The target is a PEP-CTERM sorting domain-containing protein from Planctomycetota.

Its sequence: MYRMYLTAATLSFCTFVGSAQAEVVDSFQIGSGDSTSSLVFQFTNGNQYLYEISYSEPMSGREVFDVIEAAQTGYFVPDIVTYSFGDSLYGLSIGADQDEGFGGGPGGMDYWHYWTKSDESAEWEFSNVGFSDRMLSDGSWDGHVFNSDFAPVPGCATLLAMTGIVSSRRRRR

The starting design, a 67-residue minibinder: MKIEELSENAKKILEEVKKEAEKIKDRFDSPHIKHLIEDPEEFLEQLKLKFLPPVFRKSVLQIKEEK

Folding the sequences together gives this model.
């Protein structure tokens, strides 16, 4: 079952912080183990999907896609292109949201931009490598943002959840 | 940047990047991938990393570093 969550539909305290508005549509907890890493996927329309992935064995930013897809077959649908020097995320569908591209569109910006940070409190860093060349670590974050020069925007529900006002819970599969 | 001035290793990396980009050039309508294939000297001279999908960045940066 891929759709158990609790969300509060509130607009009261969204702040504008220098980029397009973002809304957390859903969040999921998947896997088990002593290490946990988080991912955010931000679509062109501003919708975000949050994933907390628990694992025991070393896991790359590429391999975590296999974990999510196995847990959410048909709901999380990546389209990945393989090169001799690594894999690239061409397209992604999560639920009703979908974006794809590989540097098309105005300015060549229609592609999944990759951002990383070592923990929740760190600043996002624009990645100089693809997700095949990154190993996740306990507390780390990966951010995938379509068609944007900016790091993932904190969503209103994400900000509220951090203060403990709103609970958005998905039981891992 | 002149391709003849690249180290032997940088030339090998460039050829591999072009080879892989050729495999998918018709699938994706990317001006940056087309630029890389059609005029690699100008592409490397004008490189803006934000416009390059991440999978290519490591290799392109390595070419620049070994120039």
């Amino acid at each position: 079952m891929y759709r158990m969550y609790l969300t509060a539909a509130t607009l009261s305290f969204c702040t504008f912080v220098g980029s397009a508005q973002a809304e957390v549509v859903d969040s999921f907890q998947i896997g088990s183990g002593d290490s946990t890493s988080s991912l955010v996927f931000q679509f062109t329309n501003g919708n975000q999907y949050l994933y907390e992935i628990s694992y025991s064995e070393p896991m790359s930013g590429r391999e975590v896609f296999d974990v999510i897809e196995a847990a959410q077959t048909g709901y999380f649908v990546p389209d990945i292109v393989t090169y001799s020097f690594g894999d690239s995320l061409y397209g992604l569908s999560i639920g009703a949201d979908q974006d794809e591209g590989f540097g098309g569109g105005p300015g060549g910006m229609d592609y999944w931009h990759y951002w990383t940070k070592s923990d929740e409190s760190a600043e996002w860093e624009f990645s100089n490598v693809g997700f095949s060349d990154r190993m996740l670590s306990d507390g780390s974050w990966d951010g995938h943002v379509f068609n944007s020069d900016f790091a993932p925007v904190p969503g209103c529900a994400t900000l509220l959840a951090m203060t403990g006002i709103v609970s958005s819970r998905r039981r891992r599969r | 940047m002149k391709i003849e001035e690249l180290s032997e290793n940088a030339k090998k990396i460039l050829e591999e990047v072009k080879k892989e980009a050729e495999k998918i050039k018709d699938r994706f309508d990317s001006p940056h991938i087309k630029h890389l294939i059609e005029d690699p000297e100008e592409f490397l001279e004008q490189l803006k990393l934000k416009f390059l999908p991440p999978v290519f960045r490591k290799s392109v940066l390595q070419i620049k570093e070994e120039k």

The site on the target spans strands and loops. It presents aromatic side chains (Y83, F85, F102, Y111, F126), glycine-rich stretches of backbone, and polar groups such as D79, N128 and D133. Every residue numbered above 67 belongs to the target. The structures are computed rather than measured, as is each judgment of whether a change strengthens, weakens or preserves binding. Each step modifies the current lead, which is initially the starting design.

How does the L49I variant fare against the target compared with the current lead? It is predicted to fare about equally. The binder's loop residue L49 only grazes target Y111, F126 and N128, and isoleucine grazes just N128. With so little contact, rearranging the side chain's branching probably matters little. The change is not kept.

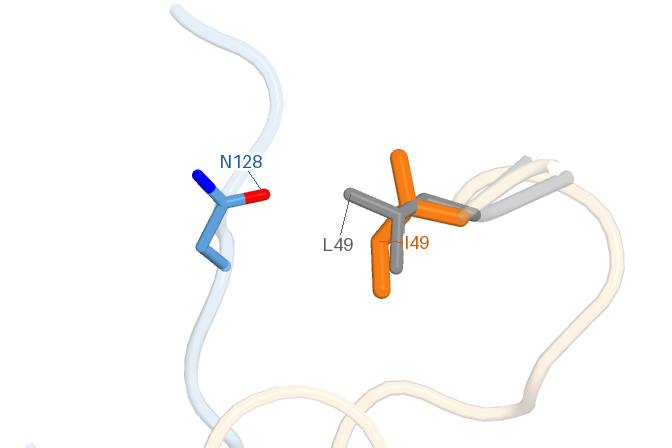
L49I beside target N128, with the old side chain gray, the new one orange and the target blue. The close-ups each come from a single predicted structure, whose polar contacts are dashed; a bond that most other predictions lack is treated as absent in the text.

Is V55Q harmful or helpful? Harmful, the prediction suggests. V55, in the binder's fourth helix, nestles against target Y83, F85, G86, D87 and S88. The glutamine variant cannot be placed reliably, so its contacts are unknown, but a longer, polar side chain plausibly suits this patch of rings and backbone poorly. Valine stays.

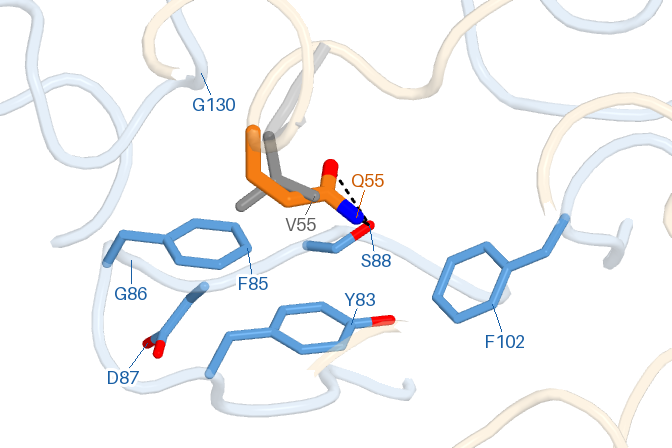
V55Q among target Y83, F85, G86, D87 and S88.

Is the variant with both R27D and V55Q a weaker or stronger partner for the target? Weaker, as modelled. R27, in the binder's first helix, forms a salt bridge with target D79, and aspartate would bring a like charge there. However, no dependable structure emerges, and V55Q is already unfavorable alone, so the cost of R27D is unknown. Neither is kept.

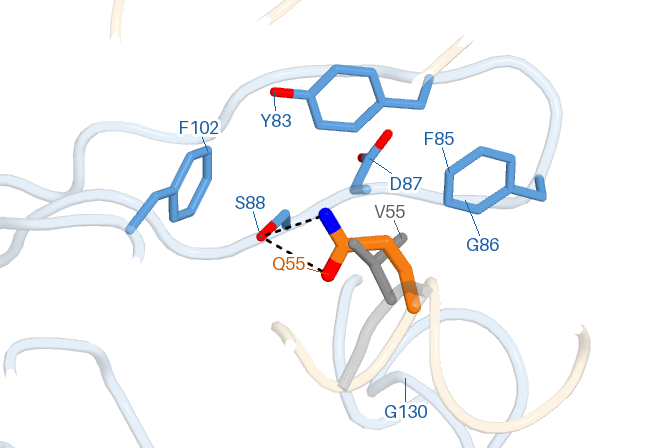
The V55Q change of this pair, with target Y83, F85 and S88.

Is binding lower or higher after L61P? Lower, by prediction. L61, in the binder's fourth helix, rests against target N128, while the variant's placement is uncertain. Proline lacks the backbone NH that a helix uses for hydrogen bonding, so it may distort this segment. Leucine stays.

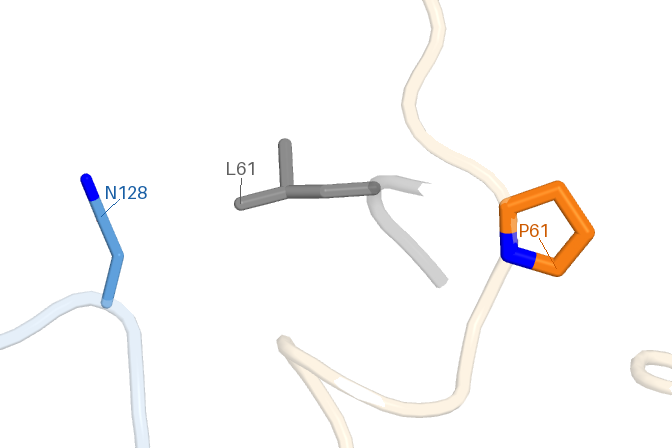
L61P next to target N128.

Would V55F disrupt binding? Yes, it is expected to weaken it. The binder's valine fits against target Y83, F85 and their neighbors, whereas phenylalanine yields no trustworthy complex. Since both polar glutamine and nonpolar phenylalanine lose here, size or shape may be the limit. The change is dropped.

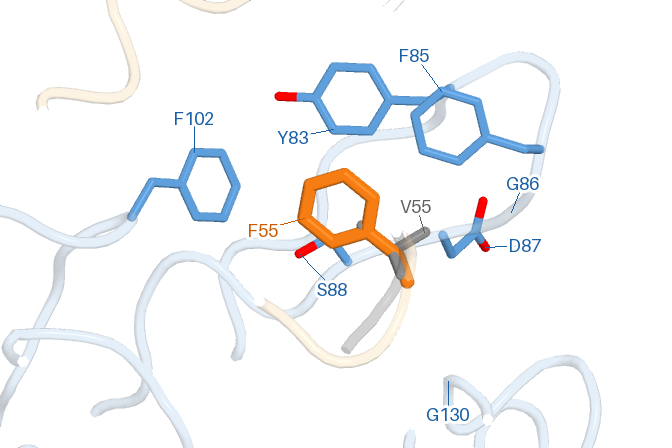
V55F with target Y83, F85, G86, D87 and S88.

How does H32T fare compared with the current lead? About equally, in the computation. H32, in the binder's second helix, hydrogen-bonds to the backbone of target G107 and lies against G108. Threonine makes no lasting contact with the target, which suggests that those interactions add little overall. The lead retains histidine.

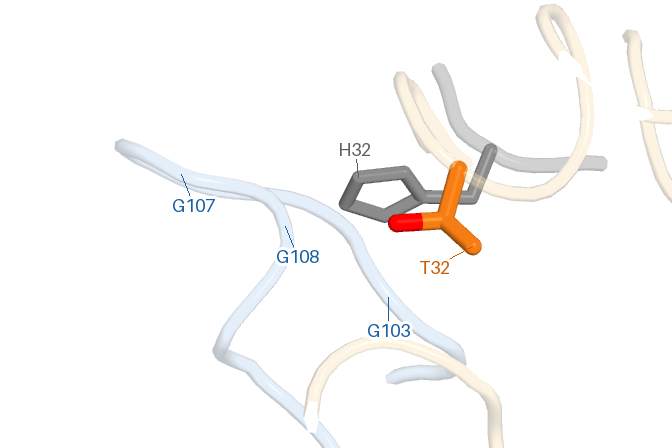
H32T near target G103, G107 and G108.

Is R57F harmful or helpful? Harmful, according to the prediction. From the binder's fourth helix, R57 hydrogen-bonds to target Y111 and the backbone of S127 while lying along F126 and N128. The variant has no reliable bound arrangement. A phenyl ring cannot donate arginine's hydrogen bonds, a likely reason for the loss. Arginine stays.

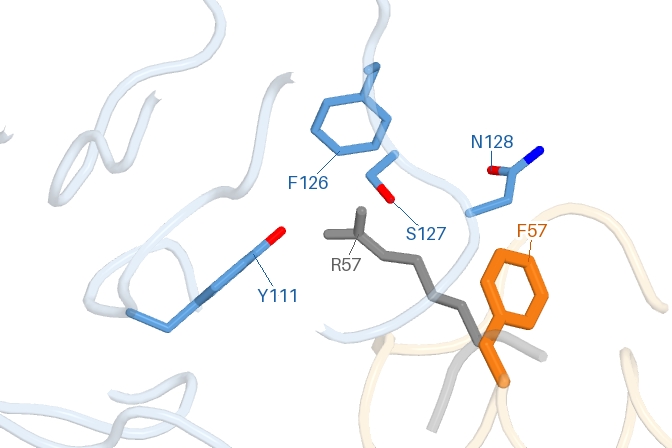
R57F, with the variant laid onto the earlier design's pose, beside target Y111, F126, S127 and N128.

Is the S59M variant a weaker or stronger partner? Far stronger, as predicted. S59, in the binder's fourth helix, scarcely reaches target F85, but methionine presses against it. A long, flexible, nonpolar side chain probably covers that ring better than a small hydroxyl can.

Nearby, binder R57 gains a hydrogen bond to target N128, and K58 gains one to the backbone of F85. Binder P54 trades its backbone hydrogen bond with G130 for packing, and K50 loses contact with F126. S59M is carried forward into the current lead.

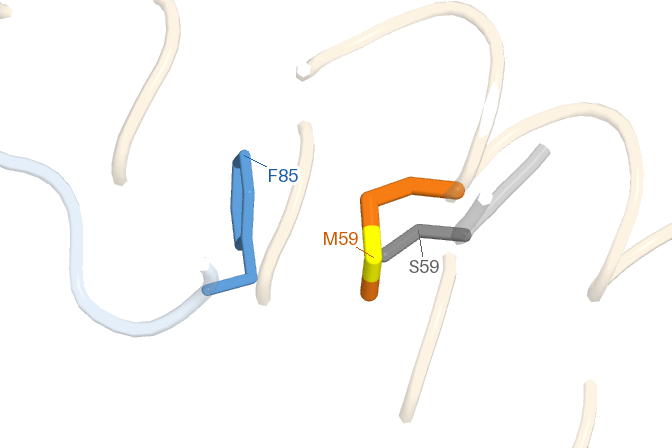
S59M beside target F85.

Is binding lower or higher after E16D and S30R together? It is computed to be lower. E16, in the binder's first helix, hydrogen-bonds to target S84 and touches F85, whereas the shorter aspartate only brushes F85. The binder's loop residue S30 sits against target G103 and hydrogen-bonds to its backbone, whereas arginine merely skims F102. Either loss could be responsible, and neither change is kept.

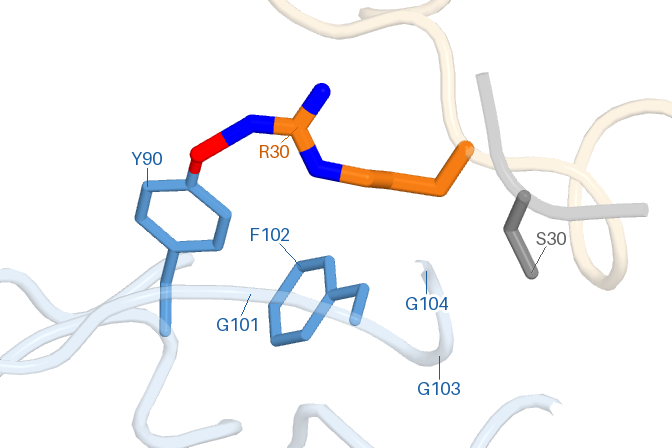
S30R near target F102, G103 and G104.

Would F51Y with K64L disrupt binding? No, the pair enhances predicted binding. The binder's loop position 51 leans on target M109 with either ring, and position 64, in the fourth helix, has no persistent target contact before or after. The contacts do not explain the gain, and neither change can be credited alone. Both join the current lead.

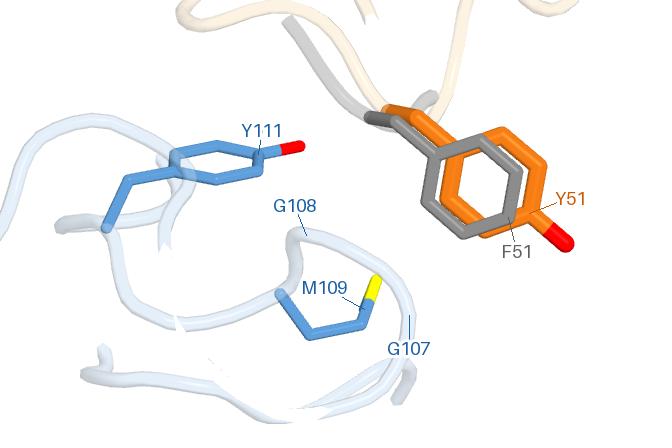
F51Y with target G107, G108, M109 and Y111.

How does R57Y fare compared with the current lead? Far worse, by prediction. Binder R57 now lies against target F126 and hydrogen-bonds to N128 and the backbone of S127. The variant cannot be positioned with confidence. Despite its hydroxyl, rigid tyrosine seems no more able than phenylalanine to replace arginine's flexible reach and charged tip. The change is dropped.

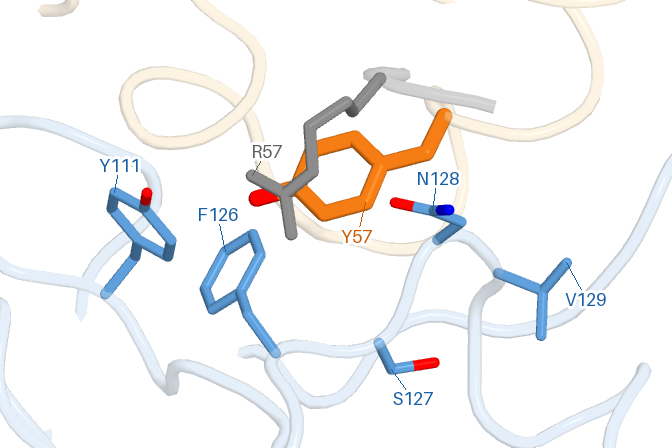
R57Y beside target Y111, F126, S127 and N128.

Is P53Y harmful or helpful? Neither, as modelled. The binder's loop proline touches target F102 and Y111. Tyrosine keeps these contacts, reaches Y83 and S88, and hydrogen-bonds to Y83. Elsewhere, binder F28 gains contact with Y90 and S30 bonds to the backbone of F102, while P54 leaves G130. A richer set of contacts need not make a better design, and proline stays.

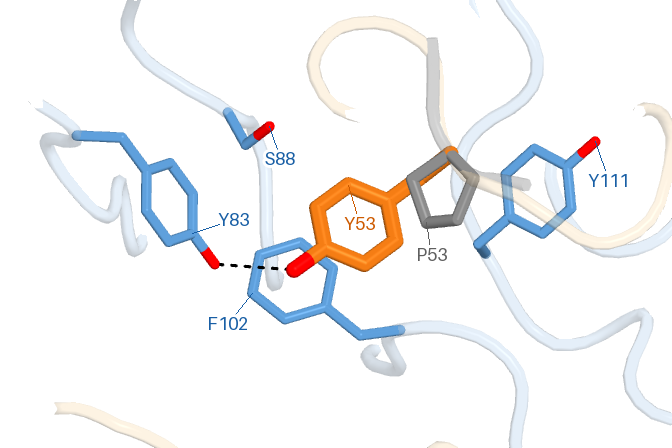
P53Y among target Y83, S88, F102 and Y111.

Is the variant with P54T and M59V a weaker or stronger partner? Far weaker, the computation indicates. In the binder's fourth helix, P54 rests on target Y111 and G130, and M59 on F85. No reliable complex is found for the variant. Threonine may alter the start of the helix and valine may fall short of F85, but this step cannot separate their effects. Neither is kept.

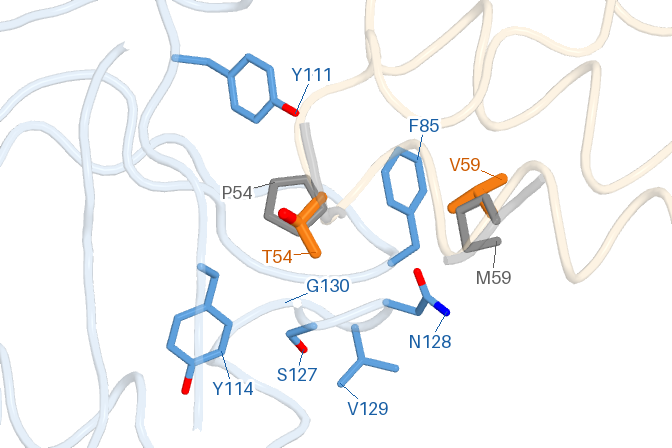
P54T and M59V with target F85, Y111, V129 and G130.

Is binding lower or higher after F56H and M59W? Much lower, by prediction. F56, also in the binder's fourth helix, meets target Y83, F85 and F102, and M59 shares F85. Histidine is more polar than phenylalanine and tryptophan is bulkier than methionine, so either might upset this aromatic cluster. The variant's structure is too uncertain to tell, and both changes are dropped.

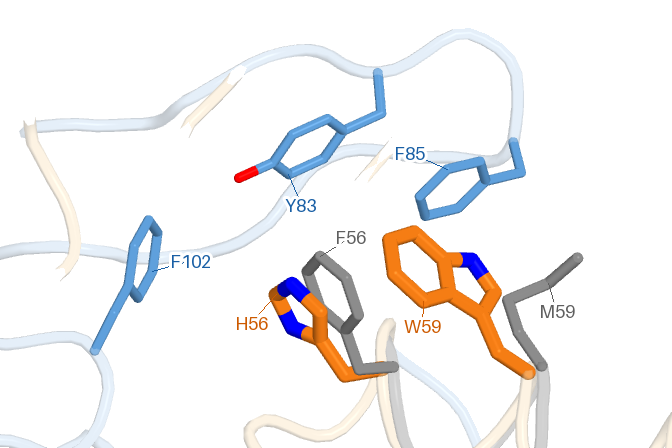
F56H and M59W beside target Y83, F85 and F102.

Would V55L disrupt binding? Yes, modelled binding weakens. The binder's leucine keeps valine's contacts with target Y83, F85 and G86 and adds D87, but neighboring P54 loses its contact with G130. The larger residue may nudge the helix out of place, which would fit the results for glutamine and phenylalanine. Valine stays.

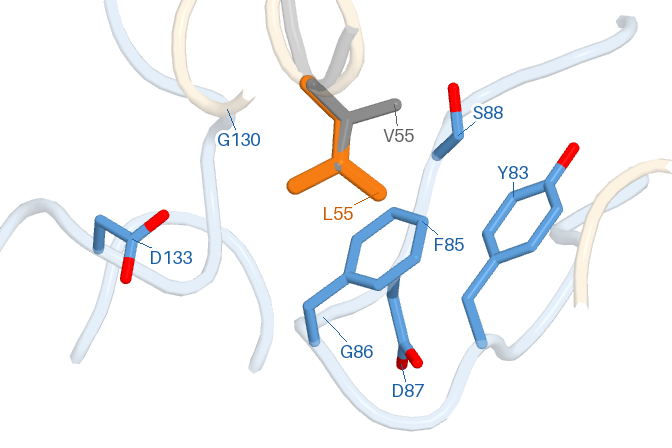
V55L among target Y83, F85, G86, D87 and G130.

How does V17S with K50Y fare compared with the current lead? It is predicted to fare far worse. V17, in the binder's first helix, hardly meets target F85, and the binder's loop residue K50 bonds through its backbone to target Y111. The variant has no credible placement. Serine might loosen the binder's fold, or tyrosine might shift the loop, but the contacts do not settle the cause. Neither is kept.

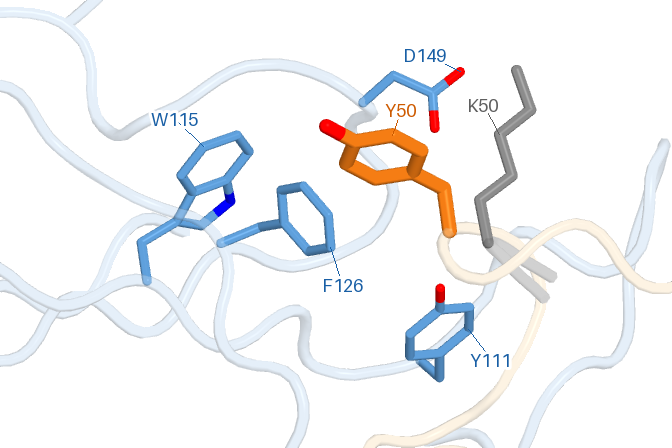
K50Y near target Y111, W115, F126 and D149.

Is I24T harmful or helpful? Helpful, the prediction suggests. I24, in the binder's first helix, lies against target Y83. Threonine preserves that contact and adds a hydrogen bond to Y83, while binder Y51 gains contact with G107. A side chain with both a methyl and a hydroxyl plausibly suits tyrosine, which is itself part nonpolar and part polar. I24T joins the current lead.

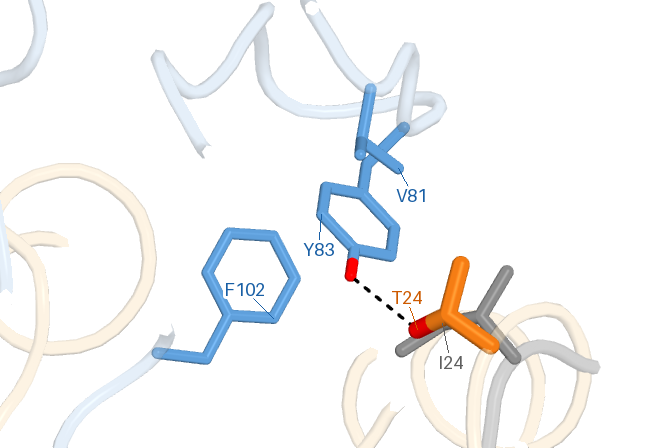
I24T with target V81, Y83 and F102.

Is the R57N variant a weaker or stronger partner? Weaker, as computed. The binder's asparagine touches target N128 but lacks arginine's contact with F126 and its hydrogen bonds to N128 and the S127 backbone. Binder K50 and P54 pick up F126 and Y114 respectively, while Y51 loses G107 and P54 loses G130. Polarity without arginine's length and charge appears insufficient. Arginine stays.

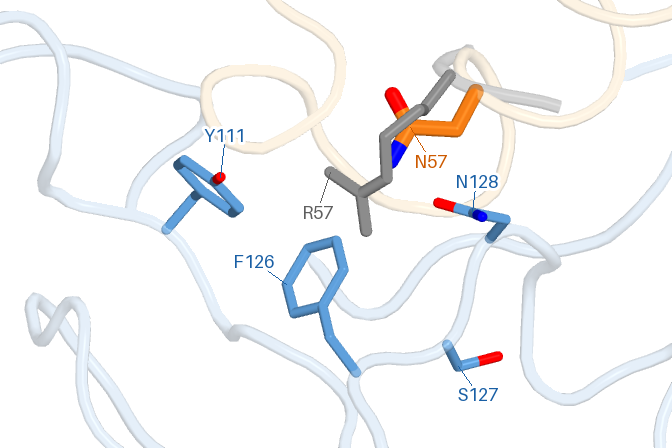
R57N beside target Y111, F126, S127 and N128.

Is binding lower or higher after P54T alone? It is expected to be lower. The binder's proline sits against target Y111 and G130, whereas threonine meets V129 instead. Binder F56 gains contact with F102, but D29 leaves G104, and K58 loses its backbone hydrogen bond with N128 and its packing against D133. Proline's rigid ring probably helps align the start of the helix. The change is dropped.

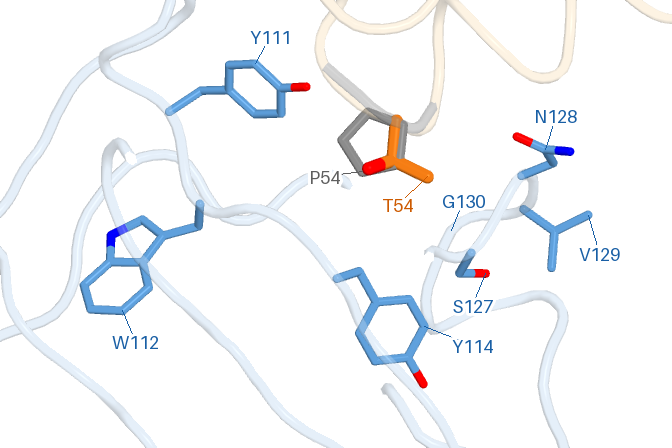
P54T, with the old binder laid onto the new pose, near target Y111, N128, V129 and G130.

The best design overall carries I24T, F51Y, S59M and K64L. It is predicted to be far better than the starting design, and its interface is modelled with confidence.

Its sequence: MKIEELSENAKKILEEVKKEAEKTKDRFDSPHIKHLIEDPEEFLEQLKLKYLPPVFRKMVLQILEEK

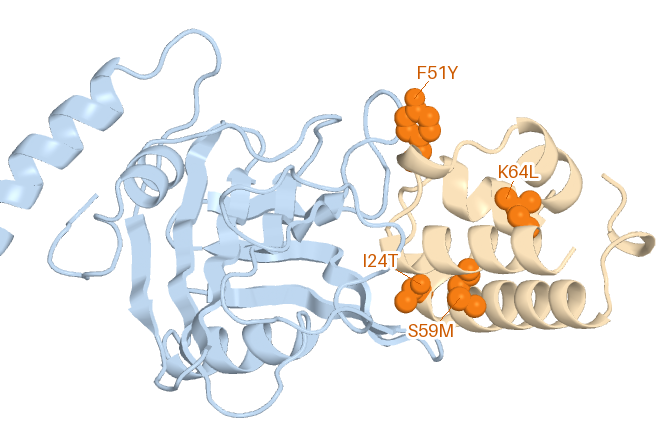
The whole final complex, with the target pale blue, the binder pale orange and the side chains that differ from the start as orange spheres.

The predictions favor a binder whose fourth helix carries the interface. They prefer proline at 54 against target Y111 and G130, compact valine at 55 beside Y83 and F85, and arginine at 57 to lie along F126 and bond to S127 and N128. At 59 they favor methionine's nonpolar reach to target F85, the clearest gain from a single change. Binder F56 adds aromatic packing and K58 a salt bridge with target D133, though neither is tested alone.

In the first helix, the predictions favor threonine at 24, which both touches and hydrogen-bonds to target Y83. The best design also retains polar contacts from E16 to target S84 and from R27 to D79. Binder Y51 and L64 are supported only as a pair, while positions 32, 49 and 53 tolerate the substitutions tried. The predictions argue against enlarging 55, putting a ring or a short amide at 57, replacing P54 with threonine, or introducing proline at 61.